# A helical minibinder against a bacterial GIY-YIG nuclease family protein

The starting design was a 64-residue minibinder directed at a bacterial protein of the GIY-YIG nuclease family.

Target sequence: MSSSTPARTRAEQKRQYREQPRQAGIYLIRNTVSGKLLLGSSMNLHGPLNRHRFMLSIGAHPNRALQDDWRRLGPDAFEFTVAEVVTPQDEEAGPHEDELWLLEQVWIERTSPFGERGYNLHPRIRDA

Starting binder sequence: QFSFLELFKGLDGSSRPEIIERFASFIDALHENGVSPEAAFEELRSAYRILRKALRELRRRKKQ

This is the structural model for those sequences.
């Protein structure tokens, strides 16, 4: 009788790395120290999260407040999550930008990611 | 007067800007009536699902 060590870790890592979600939805970047949020939407959720992380890592993120906090606190202080995925449609093109905009407004009302609470620069979409 | 039914009346034939404005007005109405944050989120999700269908219908009509 012999005990086996887990050799499958390398193969599992390669499989996990190949996975790419191609879903539209809402994502959040949370500063876990302050509680501040950046809320965004994307037709392909995987892309912008990688882009945000890359731009922050090289000091080139266009959101100055987020970049400053990232530099000060380091990457481990920030949490990247998917808040909600848009329900798939039968259409081959997937959901339209207007649908994402509506869902984004729902989450803006839930999270209020402006001012002291977050990094979003436009508190509402209506010009009132 | 707050009314979820007003959000859905006349959606057939509504334009894209009208649908968007109705959603924004619904948000304002929830705030004016002091709806709790938890209840407001659920109401907005419900409205989102309905308006999404209306926007899809508009896109289908424009392609014809």
């Amino acid at each position: 009788m012999s005990s086996s060590t887990p050799a499958r870790t390398r193969a599992e890592q390669k499989r996990q790395y190949r996975e790419q979600p191609r879903q539209a939805g809402i994502y959040l970047i949370r500063n876990t120290v302050s509680g501040k949020l950046l809320l965004g939407s994307s037709m392909n959720l995987h892309g912008p999260l990688n882009r945000h992380r890359f731009m922050l890592s090289i000091g080139a993120h266009p959101n100055r407040a987020l970049q400053d906090d990232w530099r000060r606190l380091g990457p481990d202080a920030f949490e990247f999550t998917v808040a909600e995925v848009v329900t798939p449609q039968d259409e081959e093109a997937g959901p339209h930008e207007d649908e994402l905009w509506l869902l984004e407004q729902v989450w803006i009302e839930r999270t209020s990611p402006f001012g002291e609470r977050g990094y979003n620069l436009h508190p509402r979409i209506r010009d009132a | 007067q707050f009314s979820f039914l007003e959000l859905f009346k006349g959606l057939d034939g509504s334009s894209r800007p009208e649908i968007i404005e109705r959603f924004a007005s619904f948000i304002d109405a929830l705030h004016e009536n002091g709806v709790s944050p938890e209840a407001a989120f659920e109401e907005l999700r419900s409205a989102y699902r309905i308006l999404r269908k209306a926007l899809r219908e508009l896109r289908r009509r424009k392609k014809q």

The binder laid its second and third helices against a target helix running from Asp98 to Arg110. Binder residues Ile20, Phe23, Phe41, Leu44, Tyr48 and Leu55 covered a nonpolar strip formed by the target's Trp101, Leu102, Leu103, Val106 and Trp107. Around it, binder arginines formed salt bridges: Arg16 with Asp98, Arg45 with Glu84 and Arg59 with Glu99. All residues mentioned with numbers above 64 belong to the target.

Every structure and outcome here was computed, from predicted complexes scored at their interface, and none was measured. Each variant was compared with the parent sequence, the best design up to that point.

## The third helix near Leu102

L55N made the binder far less likely to bind, by the model. Leu55 had rested against the target's Asp98 and Leu102, whereas the variant could not be placed with confidence. A shorter, polar amide was probably a poor cover for the edge of the nonpolar strip.

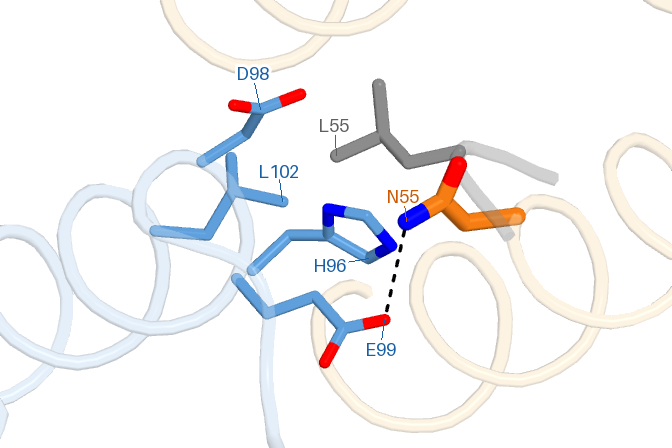
L55N near target His96, Asp98, Glu99 and Leu102, with the old side chain gray, the new one orange and target residues blue. Each close-up shows one of several predicted models, with close polar atoms joined by dashes; the text follows the consensus of the predictions, so the two can differ.

L51A was computed to be favorable. Leu51 had only grazed the target's Leu102, yet the smaller alanine packed against it, perhaps because the helix could settle closer. Binder Tyr48 gained contact with Val106, although Ile27, Phe41 and Leu55 lost touch with Glu109, Trp107 and Leu102, respectively. This variant became the parent sequence.

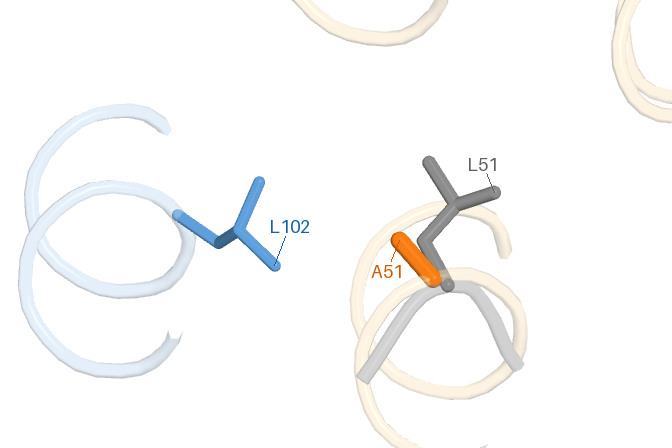
L51A beside target Leu102.

A40H+Y48M, both in the third helix, scored about level with the parent sequence and was not kept. His40 hydrogen-bonded to the target's Glu109, which alanine had simply touched. Met48 covered Leu102, Leu103 and Val106 as tyrosine had, suggesting that a flexible nonpolar chain could substitute for that ring.

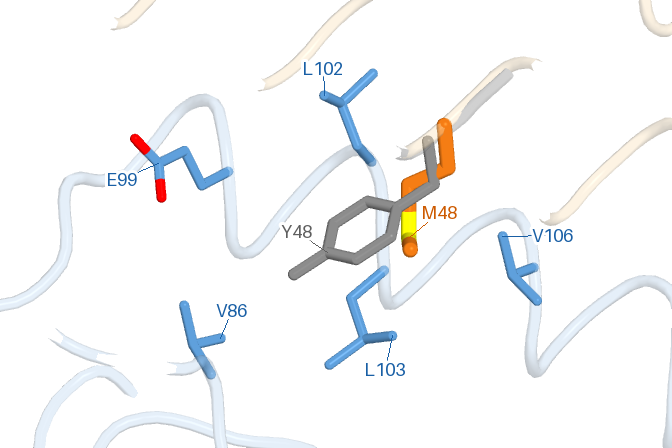
Y48M among target Glu99, Leu102, Leu103 and Val106.

## The acidic flank around Asp98 and Glu99

E21Q, in the second helix, left the modelled likelihood of binding essentially unchanged. Glu21 had merely brushed the target's Arg126, and glutamine found no lasting partner, so the charge apparently contributed little.

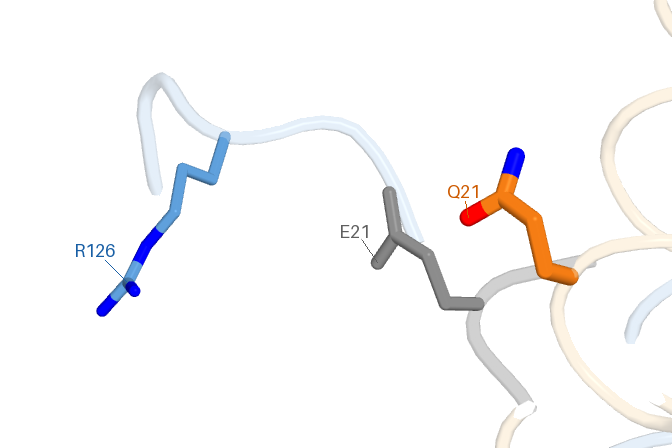
E21Q near target Arg126.

The neighboring replacement I20D was far inferior by the score. Ile20 had lain against the target's Asp98 and Trp101, and aspartate kept only the tryptophan. Placing a carboxylate near Asp98 plausibly added repulsion to the loss of nonpolar surface.

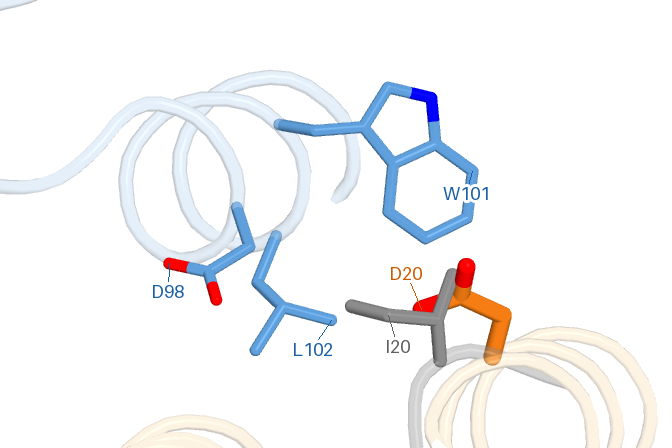
I20D beside target Asp98, Trp101 and Leu102.

R52Y was computed to be roughly neutral. Arginine and tyrosine both leaned on the target's Glu99 from the third helix. Arg52 had formed no salt bridge in this parent sequence, which may explain why its charge could be spared.

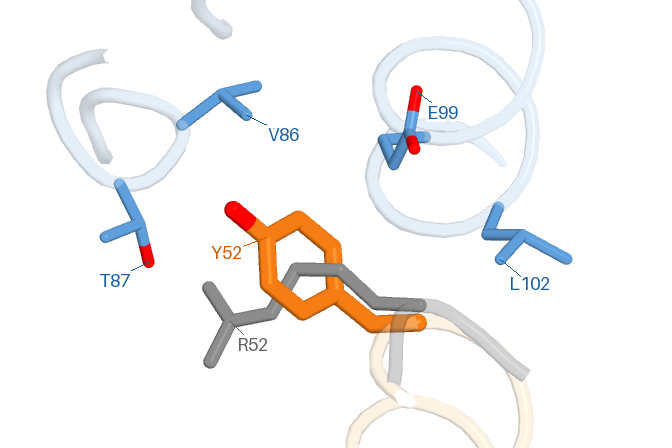
R52Y near target Val86, Thr87 and Glu99.

## The nonpolar strip and its borders

With R16K+F23H, both in the second helix, the model found binding much less likely. Lys16 preserved the salt bridge to the target's Asp98 but not arginine's packing against it. His23 still met Leu102 and Gln105, but lacked phenylalanine's contact with Trp101. The more polar ring may have suited this surface poorly, though either replacement could have contributed.

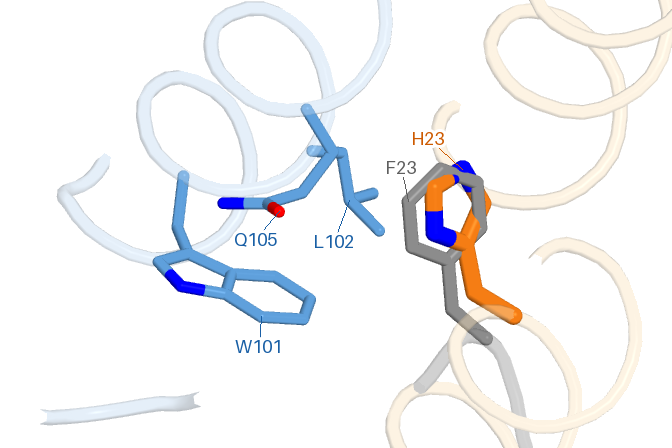
F23H against target Trp101, Leu102 and Gln105.

A40I+L44Q was inferior by the score. Both positions lost contact with the target's Glu109, and Gln44 retained only Val106. Nearby, binder Tyr48 also came away from Val106. An amide against valine was a plausible liability, but its effect could not be separated from that of the branched isoleucine.

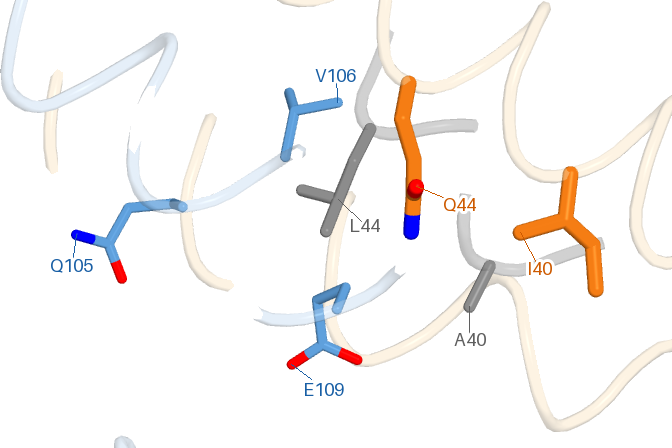
L44Q and A40I near target Gln105, Val106 and Glu109.

F41L+K63R was computed to be strongly unfavorable, and no reliable arrangement of the complex emerged. Phe41 had covered the target's Val106 and Arg110, while Lys63, near the binder's end, had no stable partner. Loss of the ring was therefore the likelier cause, although it was not tested alone.

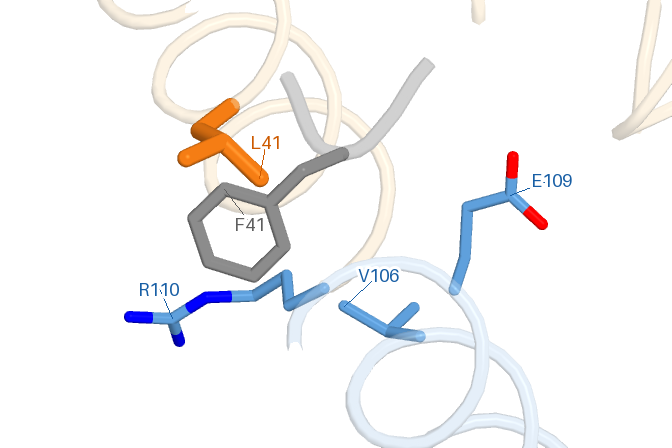
F41L beside target Val106, Glu109 and Arg110.

For F23M+R45G, the score was far inferior to that of the parent sequence. Met23 kept the target's Gln105 and reached Val106, but abandoned Trp101 and Leu102. Gly45 could not reproduce arginine's salt bridge to Glu84, and binder Ala51 separated from Leu102. Glycine also tends to destabilize helices, so several causes were possible.

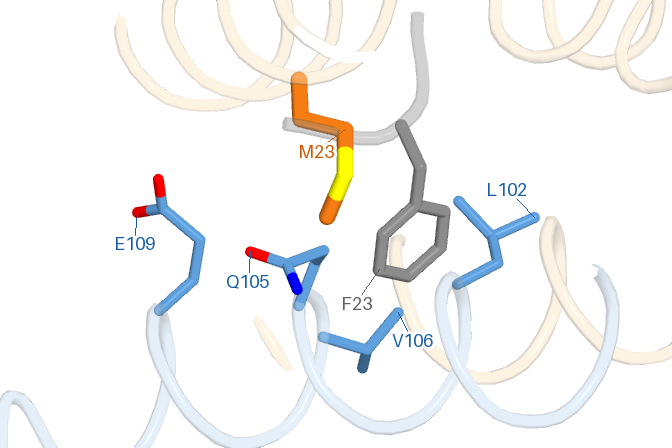
F23M near target Leu102, Gln105, Val106 and Glu109, with the old binder laid onto the new pose.

F23L alone made binding less likely, by the model. Of phenylalanine's partners on the target, leucine retained Leu102 and lost Trp101 and Gln105. Binder Ile20, Ile27 and Ala51 also gave up contacts. Nonpolar character was apparently insufficient here without the breadth of the phenyl ring.

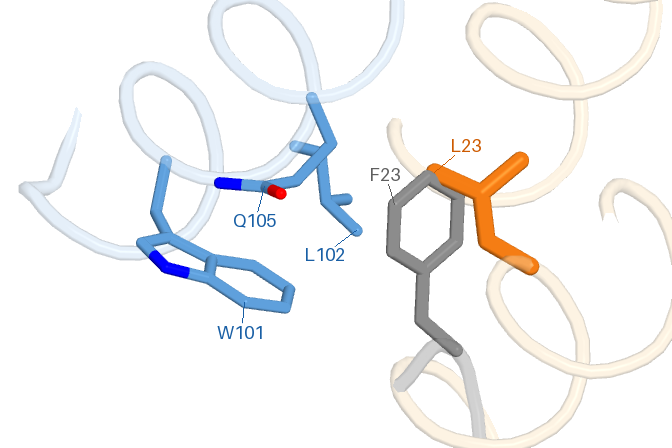
F23L against target Trp101, Leu102 and Gln105.

I20A was computed to be unfavorable. Alanine still touched the target's Trp101 but no longer reached Asp98, and new contacts elsewhere did not compensate. The penalty was milder than with aspartate, consistent with a cost for shortening the side chain and a further cost for negative charge.

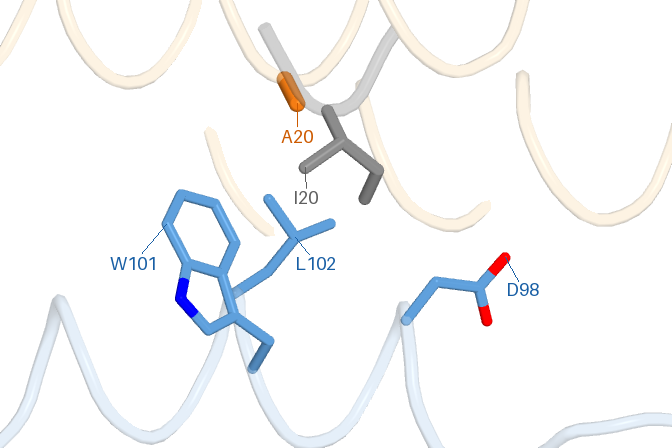
I20A beside target Asp98, Trp101 and Leu102.

The variant F23L+F41A was far less likely to bind, according to the model. Leu23 again missed the target's Trp101, while Ala41 kept Arg110 but lost Val106. Binder Arg45 also came close to the like-charged Arg110. Since F23L alone had cost less, removal of the ring at position 41 appeared to add its own penalty.

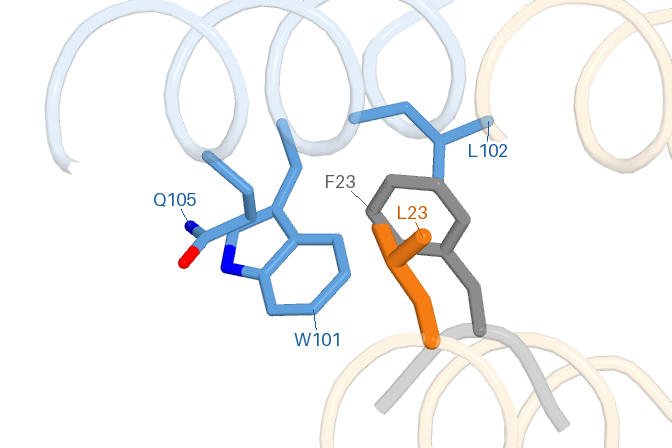
F23L, from the double variant, near target Trp101, Leu102 and Gln105.

I20K made little difference to the score and was not retained. Lysine packed on the target's Asp98 and Trp101, as isoleucine had, and added a salt bridge to Asp98, while binder Arg16 lost its packing there. Its long hydrocarbon stem probably supplied the surface that alanine and aspartate lacked, with a charge suited to the acidic neighbor.

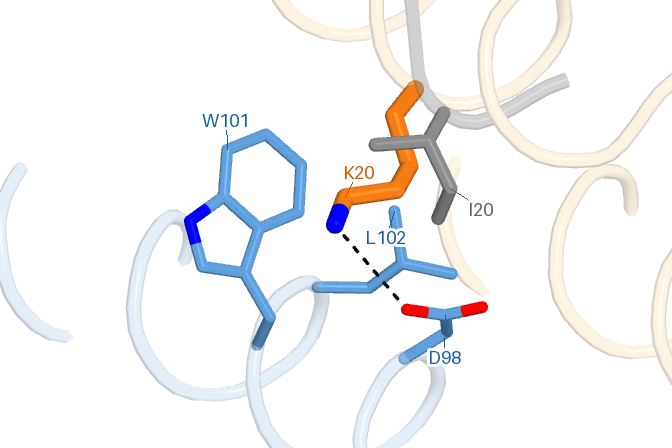
I20K beside target Asp98, Trp101 and Leu102.

## The binder's ends and the target loop near Gln89

K63N was computed to have no appreciable effect. Neither lysine nor asparagine engaged the target consistently from this end of the third helix.

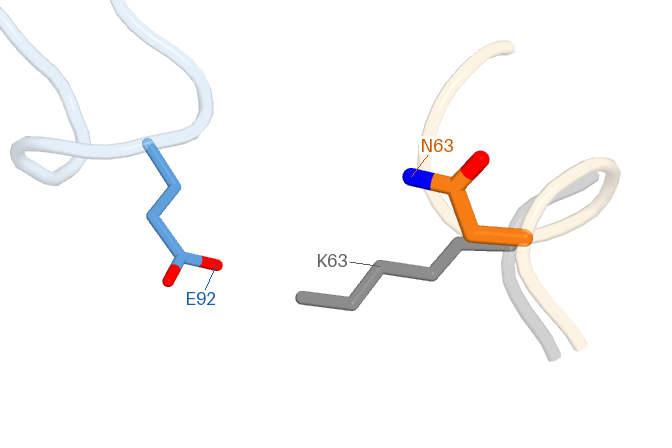
K63N, with target Glu92 drawn.

Q1P+A39E left the binder about as likely to bind as before, by the model. The first position lay in the terminal loop and the other in the third helix, and neither held a target contact before or after replacement.

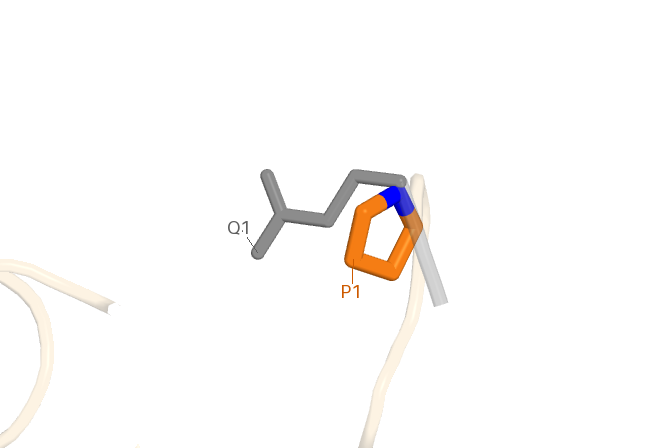
Q1P, with no target residue close enough to be drawn.

E21D+R56Q was on a par with the parent sequence by the score. Asp21 lost the faint contact with the target's Arg126. Arg56 had hydrogen-bonded to the Thr87 backbone, packed on Gln89 and formed a salt bridge with Glu99, whereas glutamine only skimmed the latter residues. Binder Arg52 took over the backbone bond, possibly cushioning the loss.

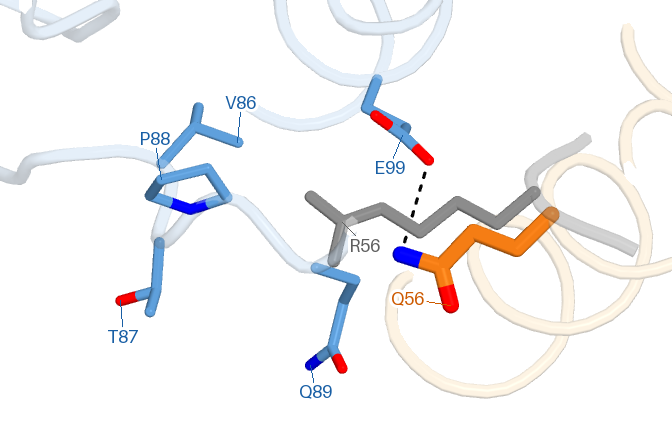
R56Q near target Thr87, Pro88, Gln89 and Glu99.

## The surface around Glu84, Trp107 and Glu109

E21L+R45N was computed to be highly unfavorable, and the model gave it no dependable binding position. Asparagine lacked the length and charge of Arg45, the partner of the target's Glu84. Because position 21 had tolerated other replacements, the lost salt bridge was the stronger suspect, though leucine there was never tested separately.

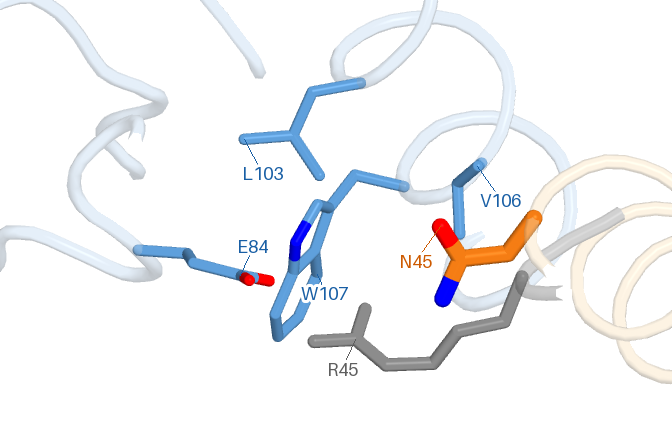
R45N near target Glu84, Leu103, Val106 and Trp107, with the variant laid onto the earlier design's pose.

H31R+F41W proved superior by the score. On the second helix, Arg31 formed a salt bridge with the target's Glu109 in place of histidine's hydrogen bond. On the third, Trp41 kept Val106 and Arg110 and extended to Trp107. Binder Arg52 also gained a Thr87 backbone bond and a salt bridge to Glu99. Both the added charge and the larger ring seemed to suit their surroundings, but their shares were unresolved. Both were carried forward.

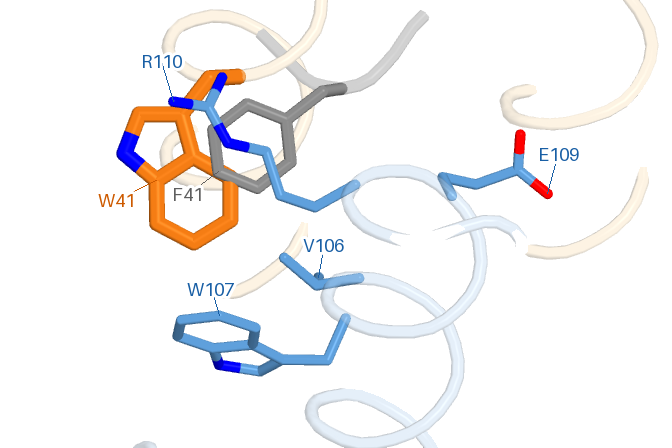
F41W among target Val106, Trp107, Glu109 and Arg110.

## What the target favored

The best design overall combined L51A+H31R+F41W. It was far superior to the starting design by the score, and its interface was predicted with confidence.

Final binder sequence: QFSFLELFKGLDGSSRPEIIERFASFIDALRENGVSPEAAWEELRSAYRIARKALRELRRRKKQ

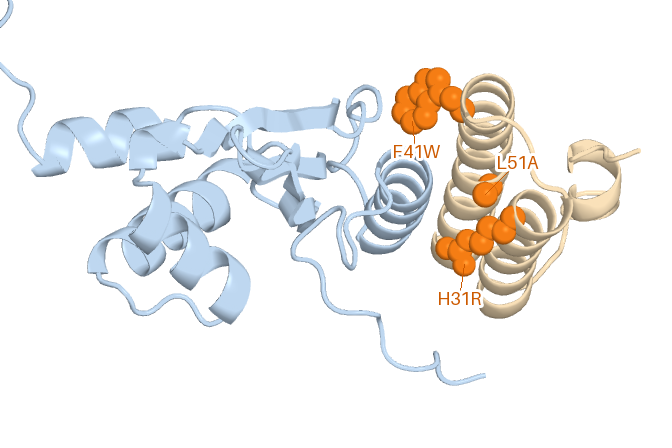
The final complex, with the target pale blue, the binder pale orange and side chains that differ from the start as orange spheres.

The predictions favored broad nonpolar cover over the target helix, with phenylalanine at binder position 23, against Leu102 and Gln105, and a large aromatic residue at 41, over Val106, Trp107 and Arg110. The best design retained leucines at 44 and 55 and tyrosine at 48, where methionine was tolerated in a double variant. Position 51 did better with alanine than leucine, while position 20 called for a substantial side chain, either isoleucine or lysine.

Around this core, the predictions favored positive residues facing the target's acids: Arg16 at Asp98, Arg31 at Glu109, Arg45 at Glu84, and Arg52 and Arg59 at Glu99. Support for these came from contacts and combined replacements, and positions 52 and 56 each tolerated losing their charge. Positions 1, 21, 39 and 63 accepted at least some changes. The model argued against a short or acidic residue at 20, asparagine at 55 and smaller or non-aromatic residues at 23 and 41, and less directly against glutamine at 44 or giving up the salt bridge to Glu84.